# Designing a minibinder for the copper chaperone CopZ

The target is the copper chaperone CopZ: MAERTLEVKGMSCGHCKMAVSGALKGLAGVSDVSVDLETGKVDVSYDEQKVNFEQMKDAVEDQGYDVVR

The starting binder is: SEAEDLYSAMRSQQRFLRRRAEDERDRMLLRELERLLNQIERLIRIGESGEILRIIEILQRQAAAIIAELLRRDKIRRRARERAQQQ

Here is the predicted structure of the unmutated complex.
Amino acid sequence: MAERTLEVKGMSCGHCKMAVSGALKGLAGVSDVSVDLETGKVDVSYDEQKVNFEQMKDAVEDQGYDVVR
Amino acid sequence: SEAEDLYSAMRSQQRFLRRRAEDERDRMLLRELERLLNQIERLIRIGESGEILRIIEILQRQAAAIIAELLRRDKIRRRARERAQQQ
């Protein structure tokens, strides 16, 4: 199990948080997601053998938000 | 409010999609989205009651449909670029 903090632009409200959190939790291998709207940081707990950064970035972009790093 | 929150989320998605627009179809959809979002903003400022709220909800469904189409088109392009990189 690994942890990664994503920096996500454009999350301004609860709808944004729910969309991003839901998209990430939908990935096989993601066990927990915590979103901080004030900082734009998203903490992801995941199985690095099942999911990688590019898949997490793709899931967030599917919702219309940028992953900076 | 719920309407204000959804409006804000759609403005964020609009900014993302503007950076991703590639063809005239995208630009046409973005112009319509801008029109709808401007109308939603004006109605929210008037007040979210009665008939005004019903109209806001209709416009938000229309805006959401445009956003969904733009996101679908963006995903297709991302997948195509990914395939080209693998060749």
């Amino acid at each position: 199990m690994a942890e990664r903090t994503l920096e996500v632009k454009g999350m301004s409200c609860g709808h944004c948080k729910m969309a991003v959190s839901g998209a990430l939790k939908g990935l096989a291998g993601v066990s927990d997601v915590s979103v901080d709207l004030e900082t734009g940081k998203v903490d992801v707990s995941y199985d690095e053998q099942k999911v990688n950064f590019e898949q997490m970035k793709d899931a967030v972009e599917d919702q219309g938000y940028d992953v900076v790093r | 409010s719920e309407a204000e929150d959804l409006y804000s989320a759609m403005r964020s998605q609009q900014r993302f999609l503007r950076r991703r627009a590639e063809d005239e179809r995208d630009r046409m959809l973005l112009r319509e989205l801008e029109r709808l979002l401007n109308q939603i903003e004006r109605l929210i400022r008037i007040g979210e009651s009665g008939e005004i709220l019903r109209i806001i909800e209709i416009l938000q469904r229309q805006a959401a449909a445009i956003i969904a189409e733009l996101l679908r088109r963006d995903k297709i392009r991302r997948r195509a670029r990914e395939r080209a990189q693998q060749q």

All structures and binding outcomes here come from computation, not measurement.

## The acidic patch and the cysteine site

Could R78N weaken the interaction with the target? Yes, it is predicted to weaken it greatly. Arg78, on the binder's third helix, forms salt bridges with the target's Asp58, Glu61 and Asp62. With asparagine, no reliable complex emerges, probably because a short, neutral side chain cannot pair with that acidic patch.

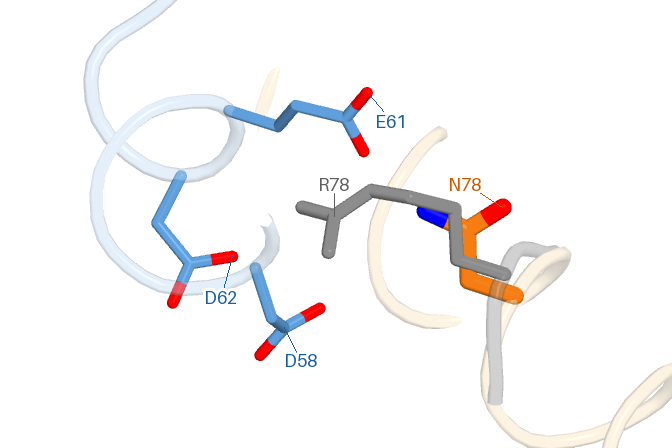
R78N overlaid on the earlier pose by the target's Asp58, Glu61 and Asp62, with the old side chain gray, the new orange and target residues blue. Here and below, any dashes link polar atoms that lie close in one sampled model; the text goes by what most predictions agree on, which may be fewer bonds.

Would dropping A9Q from the panel mean missing a better binder? Not as a lone swap, since predicted binding declines sharply. Ala9, on the binder's first helix, only grazes the target's Ser12, Cys13, His15, Cys16 and Tyr65. The variant has no dependable placement, and those light contacts do not explain why.

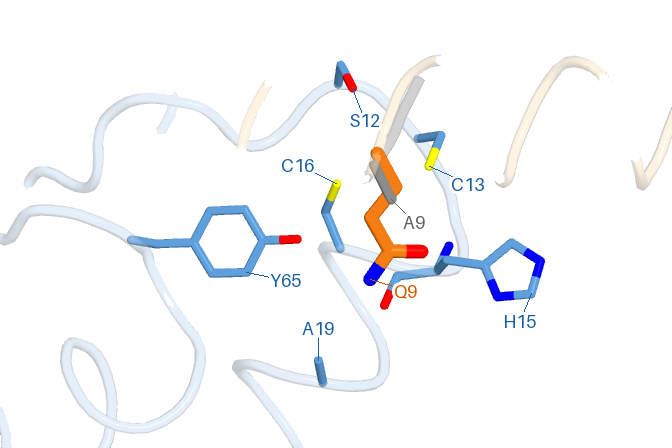
A9Q overlaid on the earlier pose near the target's Cys13, His15, Cys16 and Tyr65.

Does R19D improve, impair or maintain binding? It likely impairs it severely. The binder's Arg19, on the first helix, forms a salt bridge with the target's Asp66. Aspartate would face that acid with another negative charge, which may be why the docking becomes uncertain.

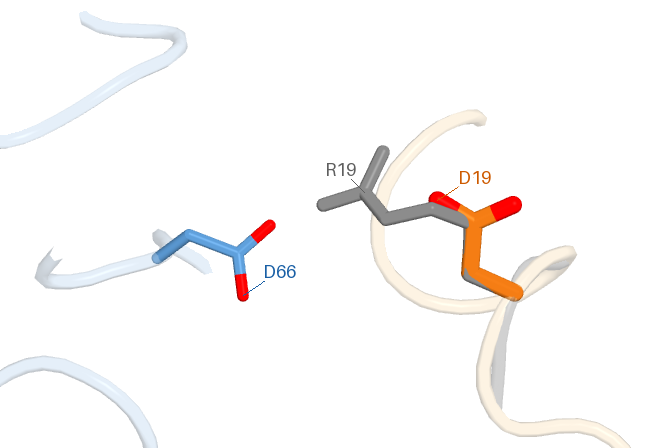
R19D overlaid on the earlier pose beside the target's Asp66.

Should S12I/R19G/R78M be considered a gain-of-binding variant? No, the model predicts a large loss. The binder's Ser12 hydrogen-bonds to the backbone of the target's Gly10, which an isoleucine side chain cannot do, and two salt-bridging arginines go as well. No convincing complex forms, and the three effects cannot be separated.

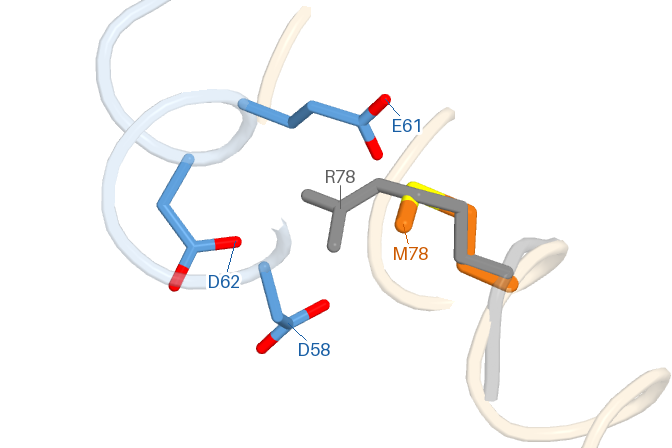
R78M overlaid on the earlier pose by the target's Asp58, Glu61 and Asp62.

Does A9F improve recognition of the target? No, predicted recognition is far worse. A rigid ring replaces the binder's small methyl group beside the target's cysteines. It may fit poorly there, but the modelled arrangement is too uncertain to tell.

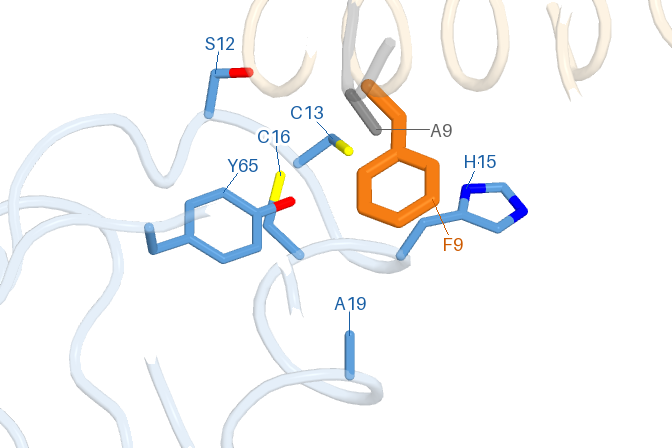
A9F near the target's Cys13, His15, Cys16 and Tyr65.

Does the R78S variant hold onto the target as well as before? No, its computed hold is much weaker, with no settled position. Like asparagine, serine lacks the charge and reach that the binder's Arg78 presumably needs to bridge three target carboxylates.

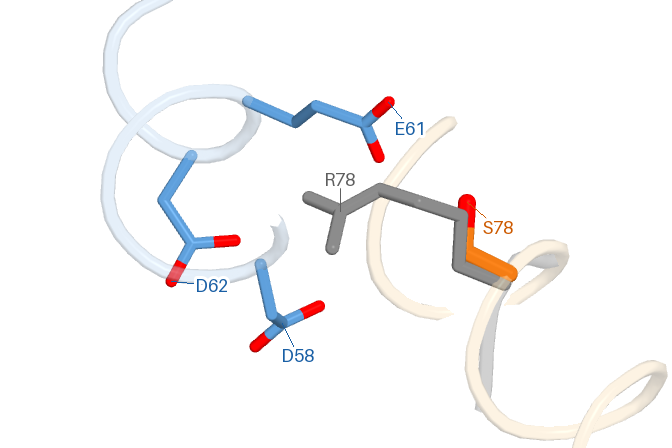
R78S overlaid on the earlier pose by the target's Asp58, Glu61 and Asp62.

## Around the target's Gln63, Tyr65 and His15

Could L71F weaken the interaction? Yes, and by a wide predicted margin. Leu71, on the binder's third helix, rests against the target's Gln63. Phenylalanine is also hydrophobic, yet gives no trustworthy complex, suggesting that side-chain shape matters here.

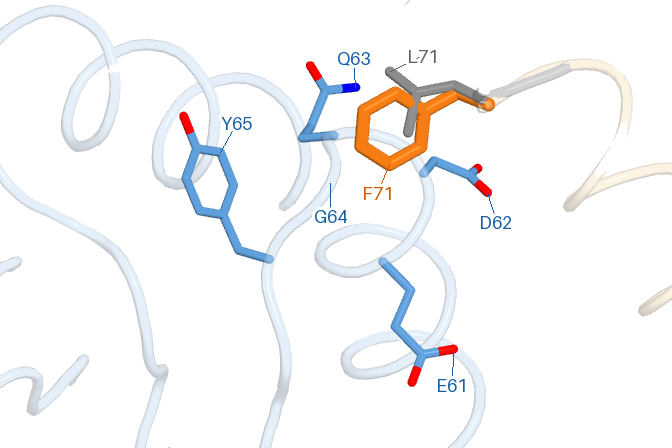
L71F overlaid on the earlier pose near the target's Asp62, Gln63 and Gly64.

Would setting aside L6I/R19N/R20E mean missing a better binder? No, modelled binding falls steeply and the docking is unresolved. The binder's Leu6 only brushes the target's His15, whereas its Arg19 and Arg20 pair with the target's Asp66 and Glu61. Neutralizing one arginine and reversing the other's charge is a plausible cause, though no swap is isolated.

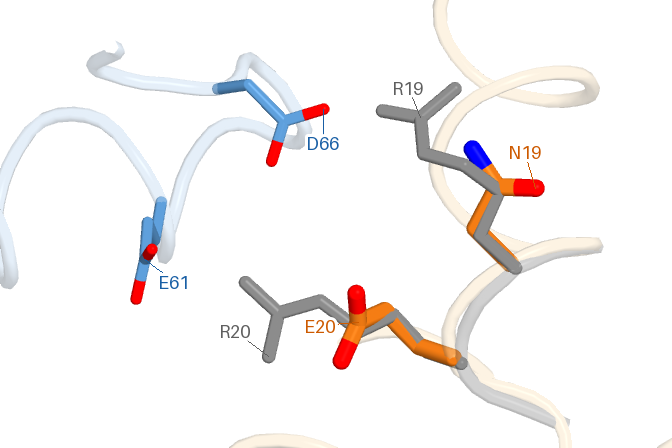
R20E and R19N overlaid on the earlier pose by the target's Glu61 and Asp66.

Is E2W/A9K/Q13G likely to improve, impair or maintain binding? It likely impairs it badly, leaving no credible placement. The binder's Glu2 hydrogen-bonds to the target's His15, and its Gln13 bonds to the target's Gln63 backbone and leans on Tyr65. Both side chains are replaced while a long, charged one enters position 9, and glycine may also loosen the helix. Any of these could contribute.

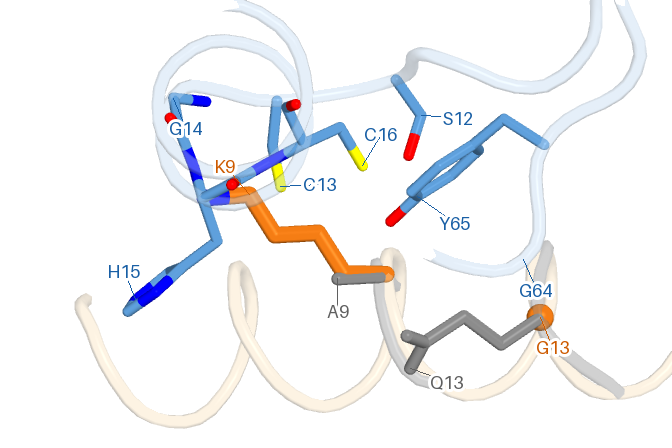
A9K and Q13G overlaid on the earlier pose near the target's Cys13, His15, Cys16 and Tyr65.

Does S12Y/F16V/R20N count as a gain-of-binding variant? No, it is expected to lose heavily. The binder's Phe16 lies across the target's Glu61, Gly64, Tyr65 and Asp66, a surface that valine could cover only partly. With the binder's Ser12 enlarged and Arg20 neutralized too, the lack of a clear complex has no single explanation.

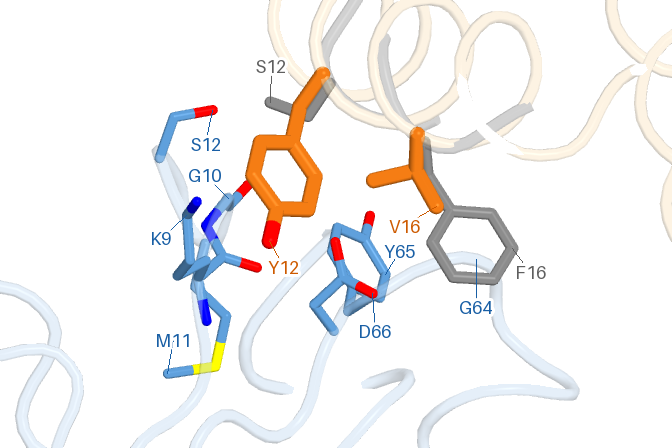
F16V and S12Y overlaid on the earlier pose near the target's Gly10, Gly64, Tyr65 and Asp66.

Does E2L/R19N/R78K confer better recognition? No, computed recognition worsens greatly, and the binder finds no firm position. Lysine keeps the charge at binder position 78, but the side chains that meet the target's His15 and Asp66 are also replaced. This variant therefore cannot tell us whether lysine alone would serve.

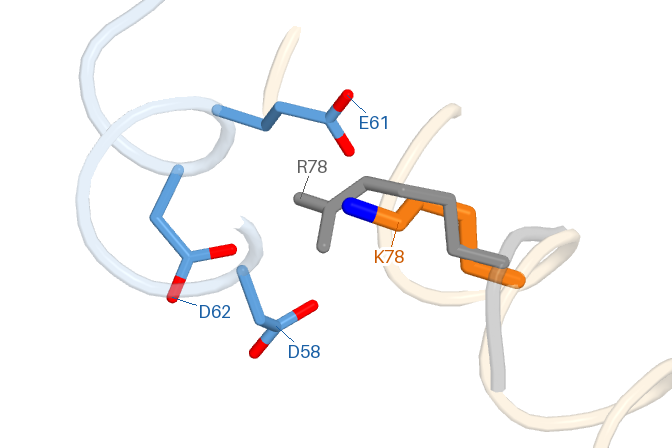
R78K overlaid on the earlier pose by the target's Asp58, Glu61 and Asp62.

## The middle of the binder's first helix

With R20L, does the binder still hold on as well? No, it is predicted to hold far less well. Leucine suits a helix but cannot replace the salt bridge from the binder's Arg20 to the target's Glu61. No reliable complex remains, which suggests that this charge pair matters.

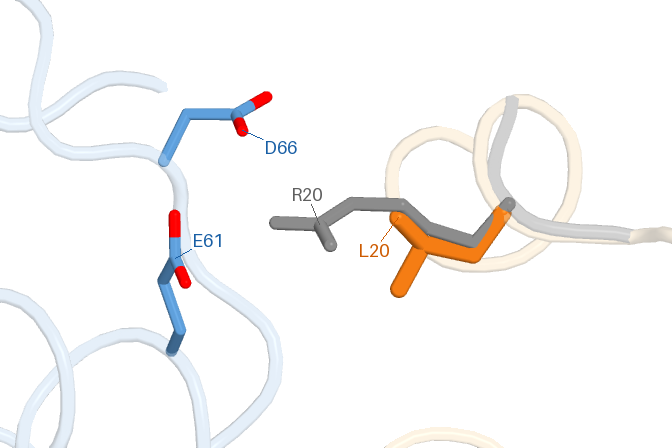
R20L overlaid on the earlier pose by the target's Glu61 and Asp66.

Could E2Q/S8E/Q13N weaken the interaction? Yes, the predicted drop is large and the docking doubtful. The binder's Glu2, Ser8 and Gln13 hydrogen-bond to the target's His15, Ser12 and Gln63 backbone, respectively. The replacements are all polar, but their different lengths or charges may disturb those bonds, and their effects cannot be told apart.

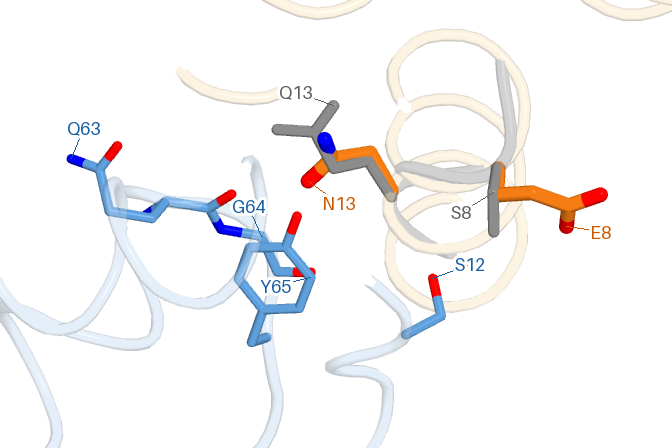
Q13N and S8E overlaid on the earlier pose near the target's Ser12, Gln63 and Tyr65.

Would leaving out F16Y mean missing a better binder? No, predicted binding declines. Tyrosine covers the same target residues as phenylalanine, namely Glu61, Gly64, Tyr65 and Asp66, but the binder's Arg20 loses its salt bridge to the target's Glu61. The added hydroxyl may unsettle that neighboring pair, so the starting binder remains the best design so far.

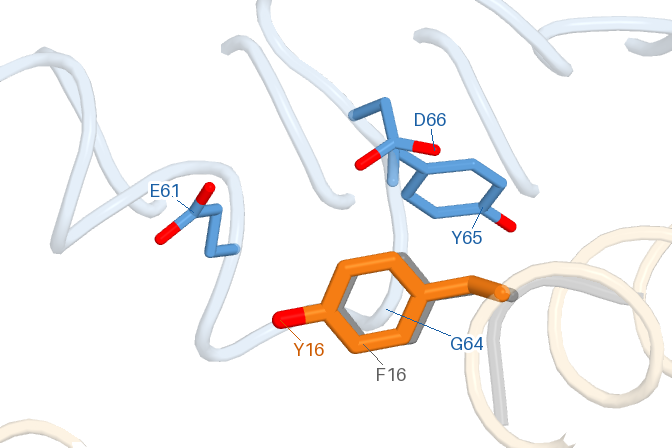
F16Y beside the target's Glu61, Gly64, Tyr65 and Asp66.

## The cysteine site, Asp58 and Gly10 of the target

Does A9Q/I46A/I76E improve, impair or maintain binding? It likely improves it, and all three swaps carry forward. Where alanine made only glancing contact, the binder's Gln9 sits against the target's His15 and Cys16 and hydrogen-bonds to Tyr65, although the binder's Gln13 no longer leans on that tyrosine.

Binder positions 46 and 76, on the second and third helices, make no lasting target contact before or after. Since A9Q alone fares much worse, one or both of these swaps evidently matter, perhaps by adjusting how the helices sit. The contacts do not show how.

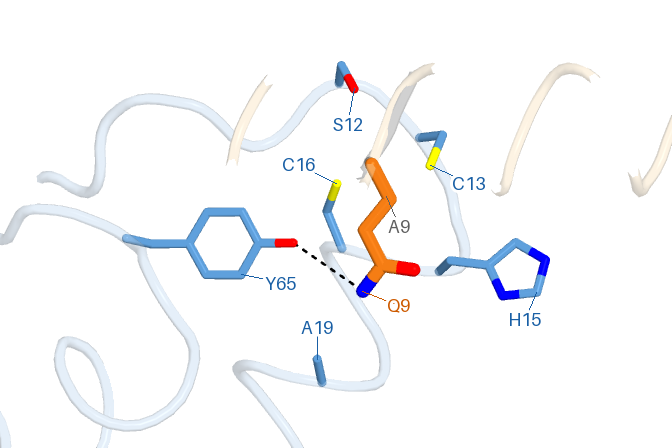
A9Q near the target's Cys13, His15, Cys16 and Tyr65.

Should E82R, added to this new best design so far, be considered a gain-of-binding variant? Yes, it gains predicted binding and is kept. The binder's Glu82 has no stable target contact, whereas arginine forms a salt bridge with the target's Asp58. One helical turn beyond Arg78, it plausibly extends the binder's match to the acidic patch.

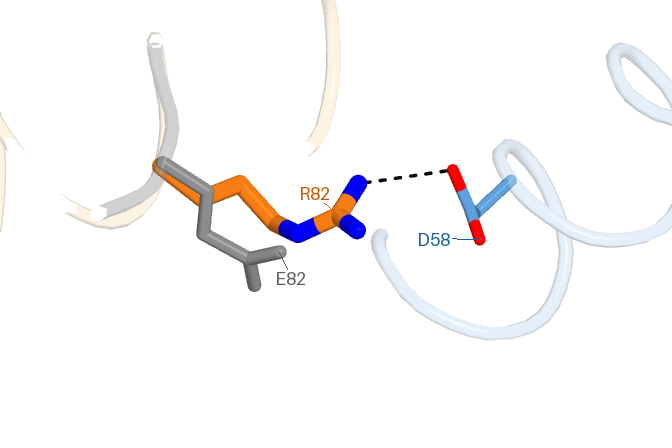
E82R beside the target's Asp58.

Does S12I improve recognition when added to the best design so far? Yes, modelled recognition improves, and the swap stays. At binder position 12, serine touches the target's Gly10 and hydrogen-bonds to its backbone and to the target's Ser12. Isoleucine gives up those bonds and nestles against the target's Gly10 and Tyr65. The binder's Ser8 loses its bond to the target's Ser12, while its Asp5 gains bonds to the target's Gly14 backbone and His15 backbone and side chain.

The added packing and new bonds appear to outweigh the losses. The earlier setback with S12I/R19G/R78M may thus reflect the missing arginines or the different background.

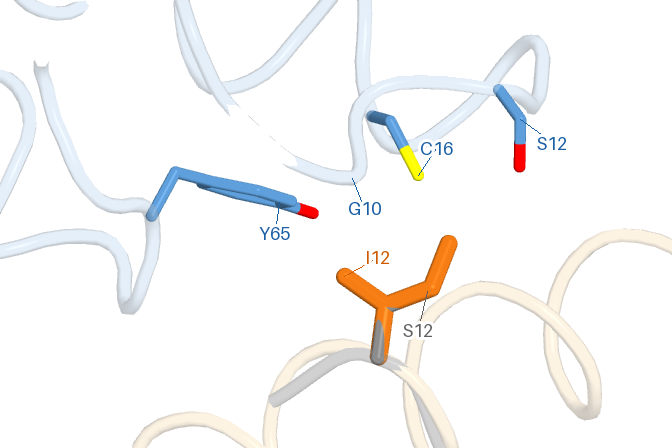
S12I near the target's Gly10, Ser12, Cys16 and Tyr65.

## The whole interface

The best design overall carries A9Q/S12I/I46A/I76E/E82R: SEAEDLYSQMRIQQRFLRRRAEDERDRMLLRELERLLNQIERLIRAGESGEILRIIEILQRQAAAIIAELLRRDKERRRARRRAQQQ

Its modelled interface is confident, and it is predicted to bind far better than the starting design.

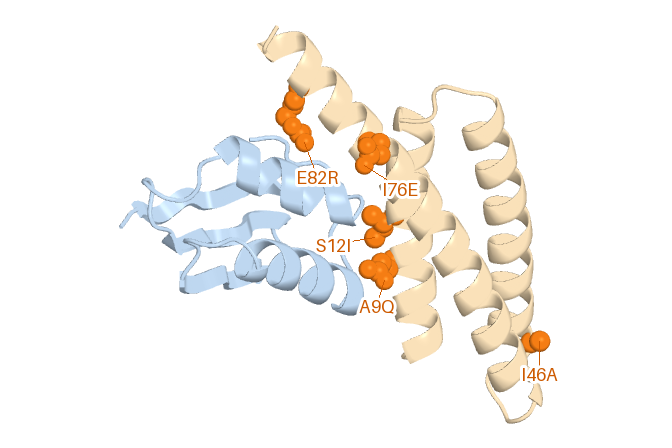
The final complex, with the target pale blue, the binder pale orange and side chains that differ from the start as orange spheres.

The predictions favor positive binder side chains facing the target's acids: Arg78 at Asp58, Glu61 and Asp62, Arg82 at Asp58, Arg20 at Glu61 and Asp66, and Arg19 at Asp66, despite the target's nearby Lys9. The binder's Lys75 also pairs with the target's Asp62, though it is never varied.

For packing, they favor the binder's Phe16 over the target's Gly64 and Tyr65, its Ile12 against Gly10 and Tyr65, and its Leu71 against Gln63. Polar binder residues complete the interface, with Glu2 and Asp5 at the target's His15, Gln13 at the Gln63 backbone and Gln9 at Tyr65. That Gln9 is favored only in designs that also carry Ala46 and Glu76.

The predictions argue against removing or reversing the binder's positive charge at position 19, 20 or 78, placing phenylalanine at 9 or 71, and adding a hydroxyl to Phe16.